# A nanobody against a UPF0225 protein from Salinibacterium xinjiangense

The surface covered by this nanobody (VHH) combined a patch of aromatic side chains, the strands beside it and several loops bearing acidic residues. It belonged to the UPF0225 protein SAMN06296378_1899 from Salinibacterium xinjiangense, and the sequence used may be one domain of that protein. All structures and changes in binding described here were computed, and none was measured in the lab.

Target sequence: MKERARELKAFVGDEAARCPCRSGLRYGECCKPLHAGTSPAPTAERLMRSRFSAFATDDARYLLATWHSSTRPAGLTLDGTLRWTRLEILSRSRGGMLDNEGTVEFVAHFHSPDGRGSQRENSRFIRESGAWSYLDGVVE

Starting nanobody: QVQLVESGGGLVQPGRSLRLSCAASGYDVSRSQTAWYRQAPGKQRELVASITIDGKTNYADSVKGRFTISRDNGKNTVYLQMNSLKPEDTAVYYCNVLAGMYWGQGTQVTVSS

Co-folded model of the target and the binder:
């Protein structure tokens, strides 16, 4: 078959697989409860990791639900040809359990039909009514 | 690495036009929803326009009919044509790709007499 089929991601829906966010935990014990809505993210970094896992599992609904309404797009279609492979957390500013604002700087790595790529961003997060949300990116 | 280079901002009088460009490298813009956002002084960043992988466009009510987002896949570039500019359009304009994973550094647009 010459058609490029959508690649089956090794960790999509597999609770026993290592979580894509690279926490070292299995998906079912790491990001799955956040994706399922049974636990809120306690910190900005935890939210960032859960959003990376949502990219890796093609979960646009979770991405929109955790996107602050002031910056949220009307809809979201993810690039199904990307395979997200690695998340590196570079730095954090605030975003802890006692904070209502924070940033997380990271590099996200992916494979595409055109080869390997990566994306660096310093993301801003805000907590309102006990829930962290992604606000936008900060570029120096 | 993905890089975005934004250009086309500047100081213009009300009623004039500008065209913003967001040239991407390290990623094919045709594979991602791309968007323009803006942030006025003292305000939160807001979505201005978006274009989907399939070419569908969406606009904030405040710019509908005046602004047009488009994509040139051959140049790997996304554009924002801004016509009939108003002082209220004064802001830093940001290009965004990879569903919010990467933002440009922004380009300043100032509309004043």
């Amino acid at each position: 078959m010459k058609e490029r089929a959508r690649e089956l991601k090794a960790f999509v829906g597999d609770e026993a697989a290592r979580c894509p966010c690279r926490s070292g935990l299995r998906y079912g014990e790491c990001c799955k409860p956040l994706h399922a809505g049974t636990s809120p993210a306690p910190t900005a970094e935890r939210l960032m990791r859960s959003r990376f896992s949502a990219f890796a599992t093609d979960d646009a609904r979770y991405l929109l639900a955790t996107w602050h309404s002031s910056t949220r797009p009307a809809g979201l279609t993810l690039d199904g040809t990307l395979r997200w492979t690695r998340l590196e957390i570079l730095s954090r500013s605030r975003g802890g359990m006692l904070d209502n604002e924070g940033t997380v700087e990271f590099v996200a790595h992916f494979h595409s039909p055109d080869g390997r790529g990566s994306q660096r961003e310093n993301s801003r997060f805000i907590r309102e009514s006990g829930a962290w949300s992604y606000l936008d990116g900060v570029v120096e | 690495q993905v890089q975005l280079v934004e250009s086309g901002g500047g100081l213009v009088q009300p009623g004039r036009s500008l065209r913003l460009s967001c040239a991407a490298s390290g990623y094919d813009v045709s594979r991602s929803q791309t968007a323009w956002y803006r942030q006025a002084p003292g305000k939160q960043r807001e979505l201005v326009a978006s274009i989907t992988i399939d070419g569908k466009t969406n606009y904030a009510d405040s710019v509908k009919g005046r602004f047009t987002i488009s994509r040139d896949n051959g140049k790997n570039t996304v554009y924002l044509q801004m016509n009939s500019l108003k002082p209220e359009d004064t802001a830093v304009y940001y290009c965004n790709v990879l569903a919010g994973m990467y933002w440009g550094q922004g380009t300043q647009v100032t509309v004043s007499s």

Residues are numbered sequentially along each chain, without an antibody numbering scheme. Each trial mutated the parent, meaning the best design up to that point, and was compared with it.

## Trial 1: R31K/Y102Q

Predicted binding to the target after R31K/Y102Q was tentatively reduced. In the parent, Arg31 of CDR1 lay against target Pro113 and formed a salt bridge with Asp114, while Tyr102 of CDR3 rested on target Gln119. The variant bound in a different pose, with Lys31 grazing target Ser70 and Thr71, and Gln102 meeting target Leu76 and hydrogen bonding to the Thr77 backbone. Keeping a positive charge had not preserved the salt bridge, although neither mutation could be blamed alone. The parent was kept.

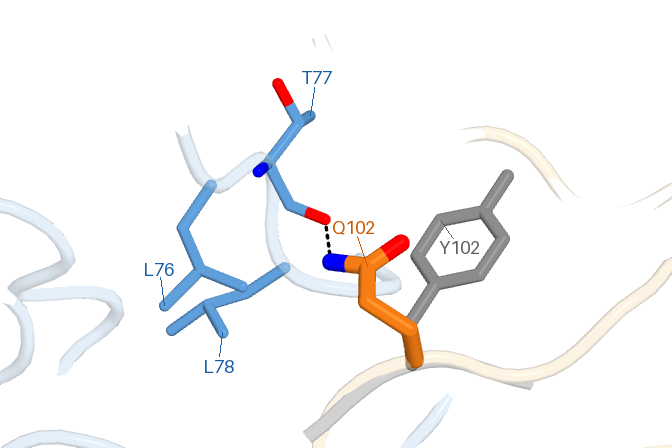
Y102Q near target Leu76, Thr77 and Leu78, with the old binder laid onto the new pose, the old side chain gray, the new one orange and target residues blue. Here and below, any dashes link polar atoms that lie close in one sampled model; only those that persist from model to model count as bonds in the text.

## Trial 2: D28T

With D28T introduced, the predicted affinity for the target rose. Asp28 in CDR1 had held a negative charge close to target Asp114, whereas the neutral Thr28 hydrogen bonded to that residue. Trading repulsion for a hydrogen bond probably explained the gain. Binder Arg31 also gained contact with target Asp79, and framework Leu47 with target Pro73. D28T was carried forward.

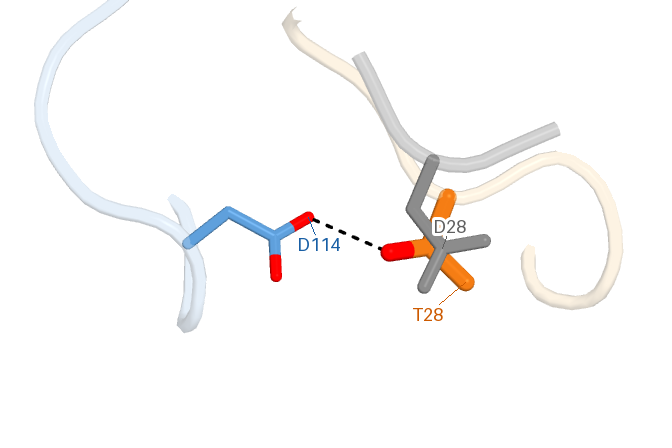
D28T beside target Asp114.

## Trial 3: L98R

Taken alone, the L98R variant was predicted to bind far less tightly than the parent. Leu98 in CDR3 had nestled against target Trp67, Pro73 and Leu76, but with Arg98 the complex could not be modelled reliably. A charged group was probably a poor match for those nonpolar neighbors. Leu98 stayed.

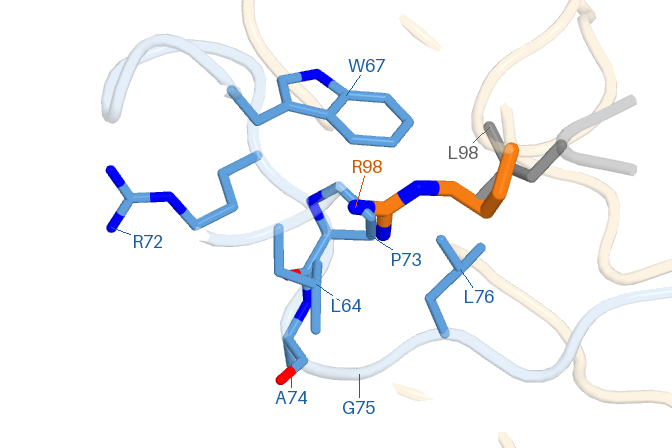
L98R near target Trp67, Pro73 and Leu76, with the variant laid onto the parent's pose.

## Trial 4: M101I

The M101I variant's computed affinity was seemingly lower than the parent's. Met101 in CDR3 had lain against target Phe55 and Tyr134. Ile101 kept Phe55 and traded Tyr134 for Gln119, with which it made a backbone hydrogen bond. Elsewhere, binder Gln33 lost its hydrogen bond to the target Thr77 backbone, and binder Leu47 left target Pro73. The shorter, branched isoleucine may have fitted this aromatic site less well than flexible methionine, which was retained.

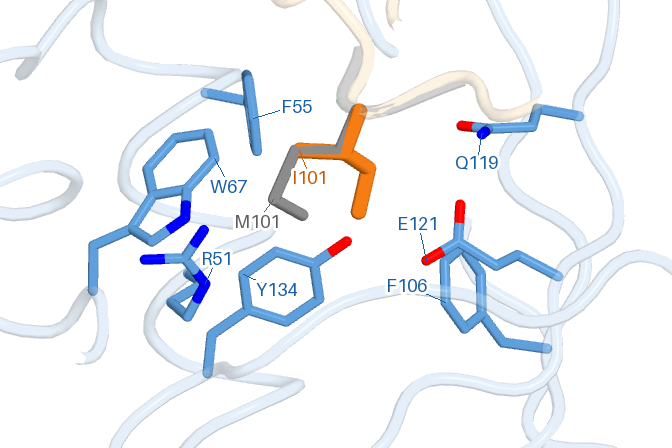
M101I among target Phe55, Gln119 and Tyr134.

## Trial 5: G100F

After G100F, predicted binding was sharply reduced. Gly100 in CDR3 had only brushed target Phe55 and Trp84. Phe100 pressed against both, as well as Met48 and Phe106, but the pose shifted. Framework Arg45 lost its hydrogen bond to the target Gly137 backbone, and binder Leu47 lost target Pro73. The ring apparently found hydrophobic partners only by displacing the rest of the binder, and it was not kept.

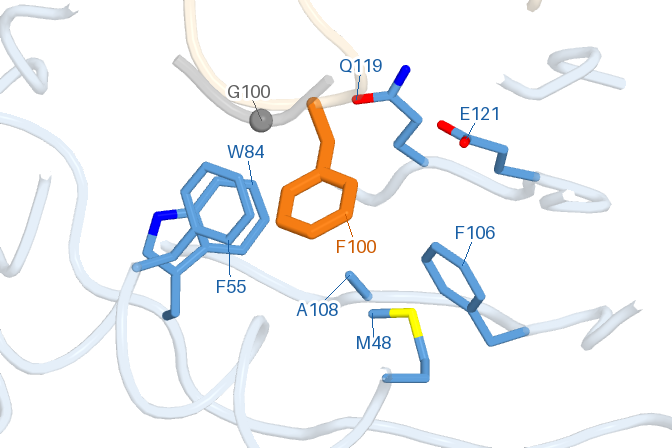
G100F among target Met48, Phe55, Trp84 and Phe106.

## Trial 6: G26N/R31S

With G26N/R31S in CDR1, the predicted affinity fell steeply. Gly26 had skimmed target Phe110, and Asn26 found no consistent partner. Ser31 only grazed target Asp79, giving up arginine's contact with Pro113 and its salt bridge to Asp114. The hydrogen bonds from binder Thr28 to target Asp114 and from binder Gln33 to the target Thr77 backbone also disappeared. The lost salt bridge was a plausible cause, but Asn26 may have contributed. Both mutations were dropped.

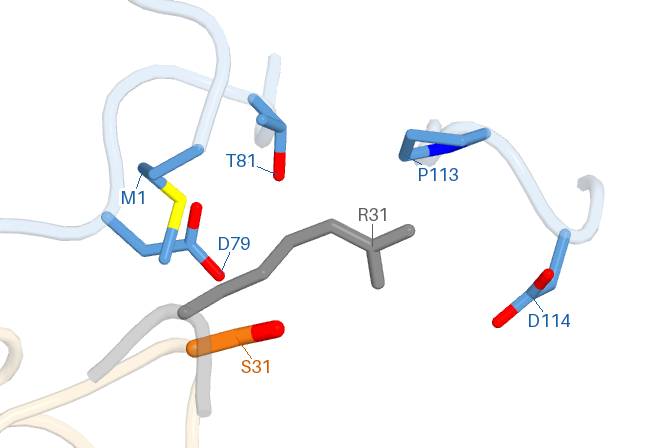
R31S near target Asp79, Pro113 and Asp114.

## Trial 7: R31M

On its own, R31M may well have weakened binding greatly, according to the prediction. Arg31 had reached target Asp79, Pro113 and Asp114, whereas the Met31 variant gave no dependable binding pose. Methionine is long but cannot form a salt bridge, which suggested that these acidic loops needed arginine's charged tip as well as its reach. Arg31 remained.

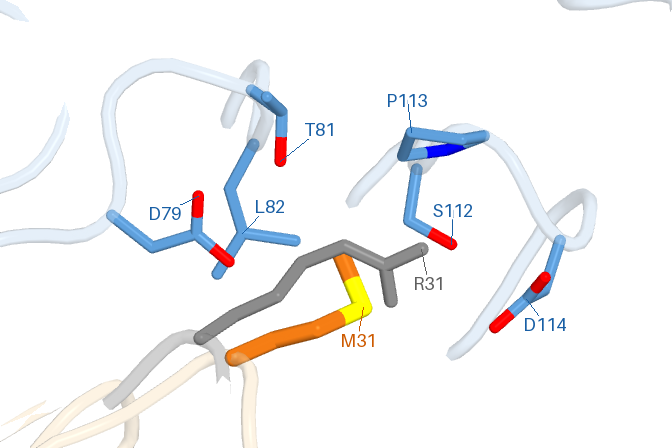
R31M near target Asp79, Pro113 and Asp114.

## Trial 8: Y27K/R31S

The Y27K/R31S variant's modelled affinity appeared lower than the parent's. Tyr27 in CDR1 had hydrogen bonded to target Asp79 and leaned on Leu82, while Lys27 made only slight contact with Asp114. Ser31 again merely brushed target Asp79, and framework Val2 lost target Phe110. The lysine evidently did not replace the salt bridge lost with Arg31, though the cost of each mutation could not be separated. The parent was unchanged.

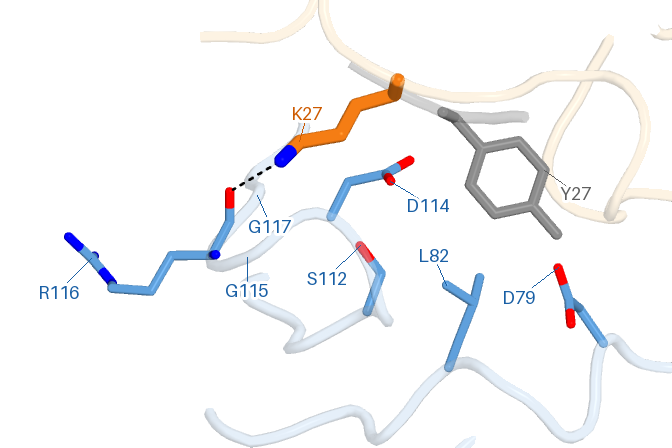
Y27K near target Asp79, Leu82 and Asp114.

## Trial 9: I53Y/G100D

Predicted binding after I53Y/G100D was greatly reduced. Ile53 in CDR2 had rested on target Thr77, and binder Gly100 had sat at the edge of target Phe55 and Trp84. No trustworthy pose emerged for the variant. A carboxylate beside those rings was a likely liability, but the bulkier Tyr53 could also have interfered. Neither was adopted.

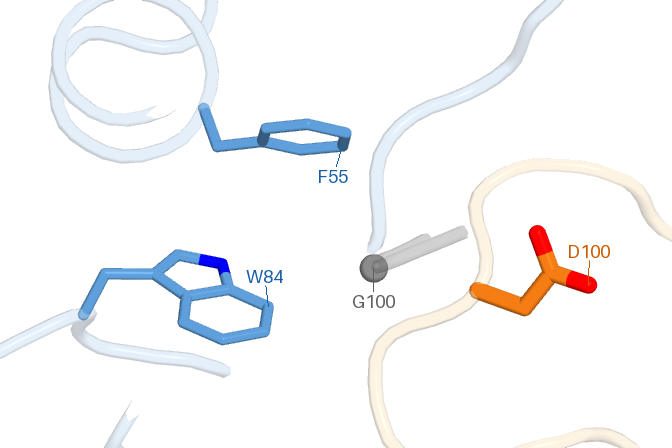
G100D beside target Phe55 and Trp84.

## Trial 10: G100S

With G100S introduced, the computed affinity fell. Ser100 kept glycine's light contact with target Trp84 but not with Phe55, and binder Gln33 lost its hydrogen bond to the target Thr77 backbone. Since even a small side chain was unfavorable, this position probably had little room or needed a backbone shape that glycine adopts most easily. Gly100 was kept.

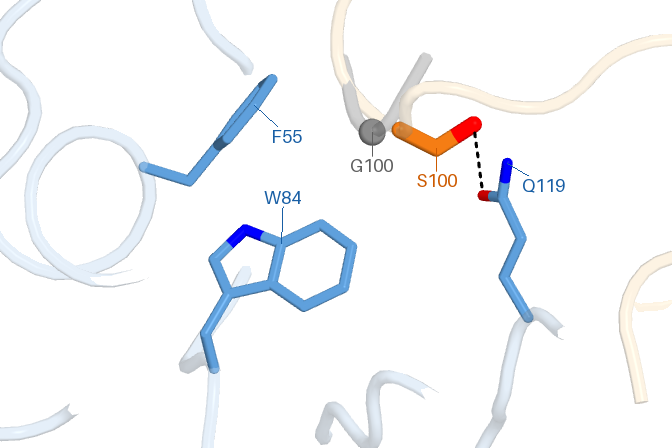
G100S near target Phe55, Trp84 and Gln119.

## Trial 11: M101R

Taken alone, the M101R variant was expected to bind much less tightly than the parent. Met101 had sat against target Phe55 and Tyr134, and its replacement left the binder without a convincing pose. Burying a charge among aromatic rings was probably too costly. The mutation was discarded.

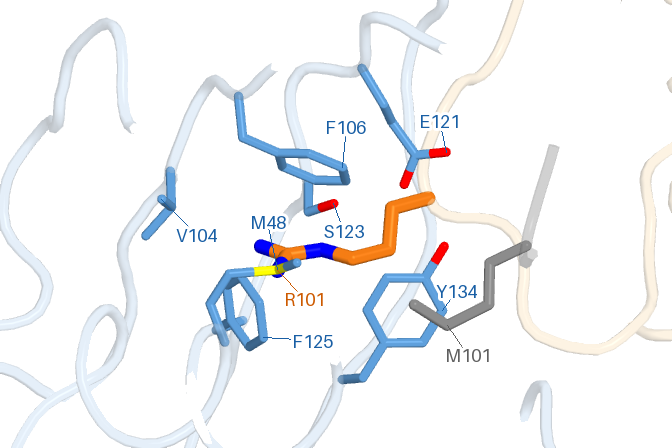
M101R near target Phe106, Glu121 and Tyr134, with the variant laid onto the parent's pose.

## Trial 12: I53T/Y102K

Seemingly, the I53T/Y102K variant's predicted affinity was higher than the parent's. Thr53 touched target Thr77 more lightly than isoleucine had. Tyr102 had contacted target Phe110 and Gln119, while Lys102 kept Gln119 and hydrogen bonded to the Arg120 backbone.

The framework also engaged further: Val2 met target Gln119, Trp103 made a backbone hydrogen bond to target Glu121, and Gln105 met target Val139. A closer fit along this target strand may have produced the gain, but neither mutation was tested alone. Both were carried forward.

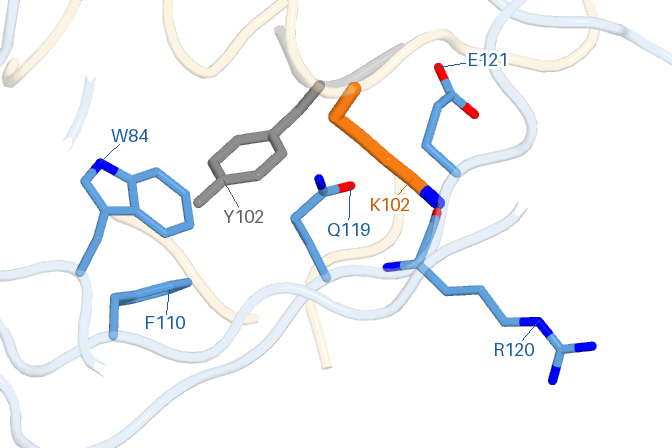
Y102K near target Phe110, Gln119 and Arg120.

## Trial 13: L98M

Predicted binding after L98M was tentatively improved. In this parent, Leu98 lay against target Trp84 and Gln119, and Met98 kept Trp84 while exchanging Gln119 for Phe110. Unlike the arginine tried earlier, methionine offered flexibility without a charge, which probably suited the aromatic rings. The gain came even though binder Tyr27 lost target Phe110 and binder Trp103 lost its backbone hydrogen bond to target Glu121. L98M joined the parent.

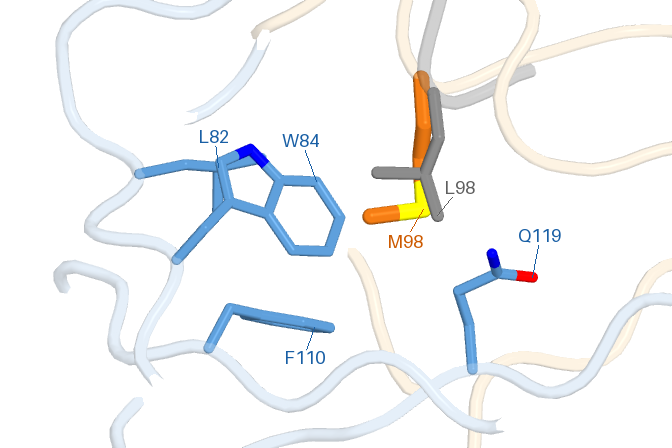
L98M near target Trp84, Phe110 and Gln119.

## Trial 14: T53R/K102Y

With T53R/K102Y introduced, the modelled affinity fell. Thr53 had no stable partner in this parent, whereas Arg53 lay along target Thr77 and hydrogen bonded to the Leu78 backbone. Tyr102 kept target Gln119 but lacked lysine's hydrogen bond to the Arg120 backbone.

Binder Tyr27, Thr28 and Asn58 gained contacts with target Asp79, Asp114 and Ala74, respectively, and binder Arg45 no longer sat near the like charge of target Arg124. However, binder Val2 lost target Gln119 and its backbone pairing with Ser118. Loosening along that strand may have outweighed the gains, though neither mutation was isolated. The parent was retained.

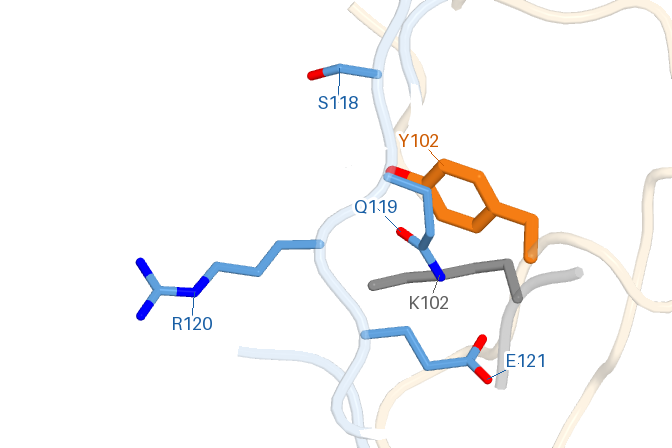
K102Y beside target Ser118, Gln119, Arg120 and Glu121.

## Trial 15: Q33I/M101R

The Q33I/M101R variant was predicted to bind far less tightly than the parent. Gln33 in CDR1 had contacted target Leu76 and hydrogen bonded to the backbones of Gly75 and Thr77. Ile33, with no polar group on its side chain, only skimmed that loop.

Arg101 kept methionine's contacts with target Phe55, Trp84 and Phe106 and formed a salt bridge with Glu121, but lost Gln119 and the backbone hydrogen bond to it. Binder Val2 let go of target Phe110 and Ser118, and binder Thr28 lost its bond to target Asp114. The new salt bridge evidently did not offset these losses, and both mutations were dropped.

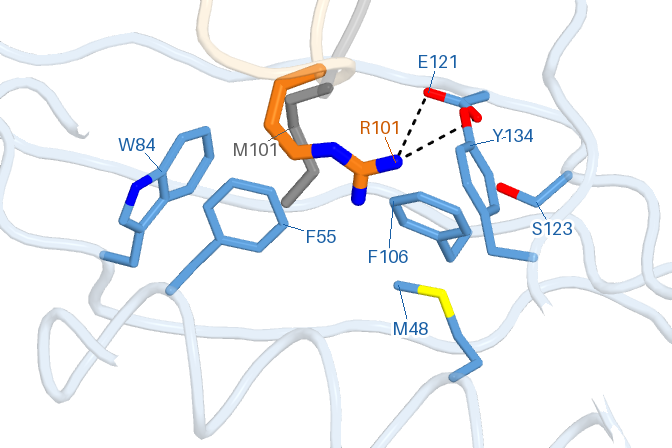
M101R among target Phe55, Trp84, Phe106 and Glu121.

## Trial 16: T52S

The T52S variant's computed affinity was seemingly about the same as the parent's. Threonine and serine at this CDR2 position both just brushed target Thr77, so the lost methyl group probably mattered little. Binder Gln33 gained a backbone hydrogen bond with target Thr77, and binder Met98 gained target Gln119, without a clear benefit. Thr52 stayed.

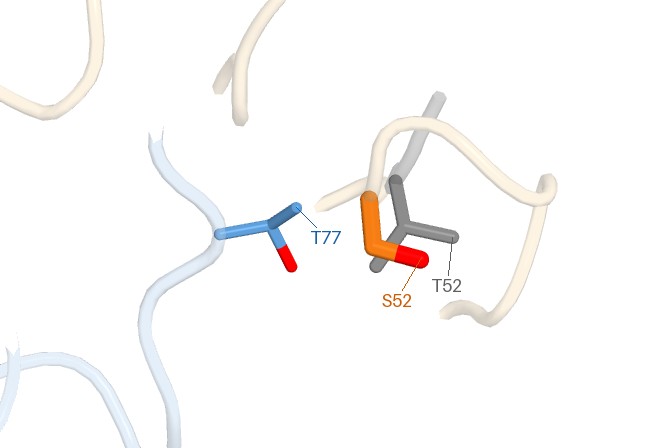
T52S beside target Thr77.

## Trial 17: M101R

Predicted binding after M101R, this time on the updated parent, was strongly reduced. Met101 had sat among target Phe55, Trp84, Phe106 and Gln119, with a backbone hydrogen bond to the last. With Arg101, no reliable complex was obtained. Arginine was thus unfavorable even with binder Gln33 intact, again suggesting that the site preferred an uncharged chain. The parent was kept.

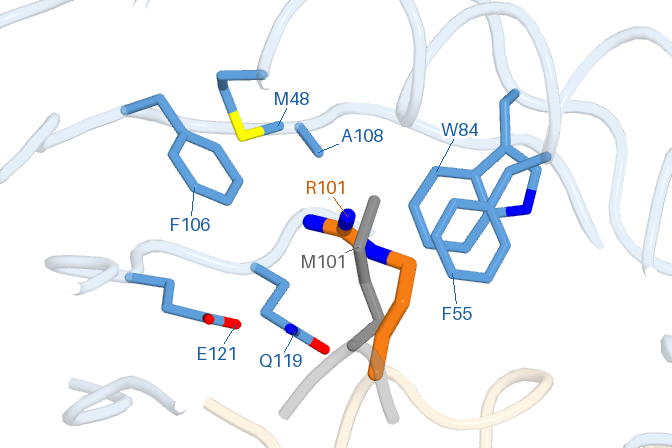
M101R near target Phe55, Trp84, Phe106 and Gln119.

## The final design

The best design carried D28T/I53T/L98M/Y102K. It was predicted to bind far better than the starting nanobody, and its interface was modelled with confidence.

Final sequence: QVQLVESGGGLVQPGRSLRLSCAASGYTVSRSQTAWYRQAPGKQRELVASITTDGKTNYADSVKGRFTISRDNGKNTVYLQMNSLKPEDTAVYYCNVMAGMKWGQGTQVTVSS

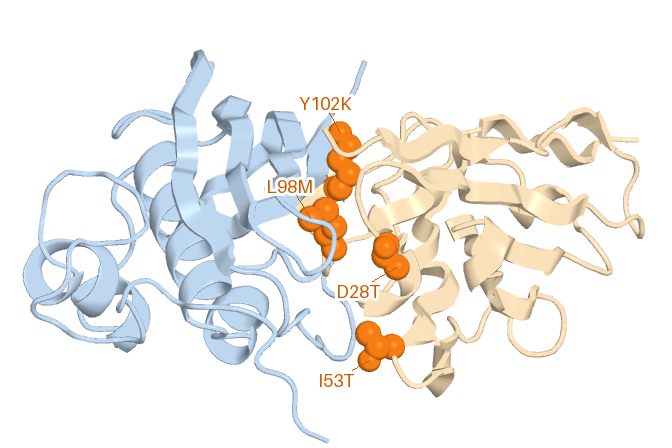
The final complex, with the target pale blue, the binder pale orange and the side chains that differ from the start as orange spheres.

## What the target wants from a binder

At the target's aromatic patch, the predictions favored flexible, nonpolar CDR3 side chains: Met98 against Trp84 and Phe110, and Met101 against Phe55, Trp84 and Phe106. Between them they favored Gly100, whose backbone hydrogen bonded to target Tyr134.

At target Asp79 and Asp114, they favored hydrogen bond donors and a positive charge, supplied by binder Tyr27, Thr28 and Arg31. Binder Gln33 held the backbone of target Gly75 and Thr77, and binder Val2 and Lys102 held the strand from Ser118 to Arg120. The evidence for Tyr27, Gln33 and Lys102 came only from paired mutations. Framework Tyr37, Gln44, Arg45, Leu47 and Trp103 also lined the interface but were never varied.

The predictions argued against an acid at binder position 28, replacing Arg31, arginine at 98 or 101, isoleucine at 101 and adding a side chain at 100. New local contacts tended not to help when established ones elsewhere were lost.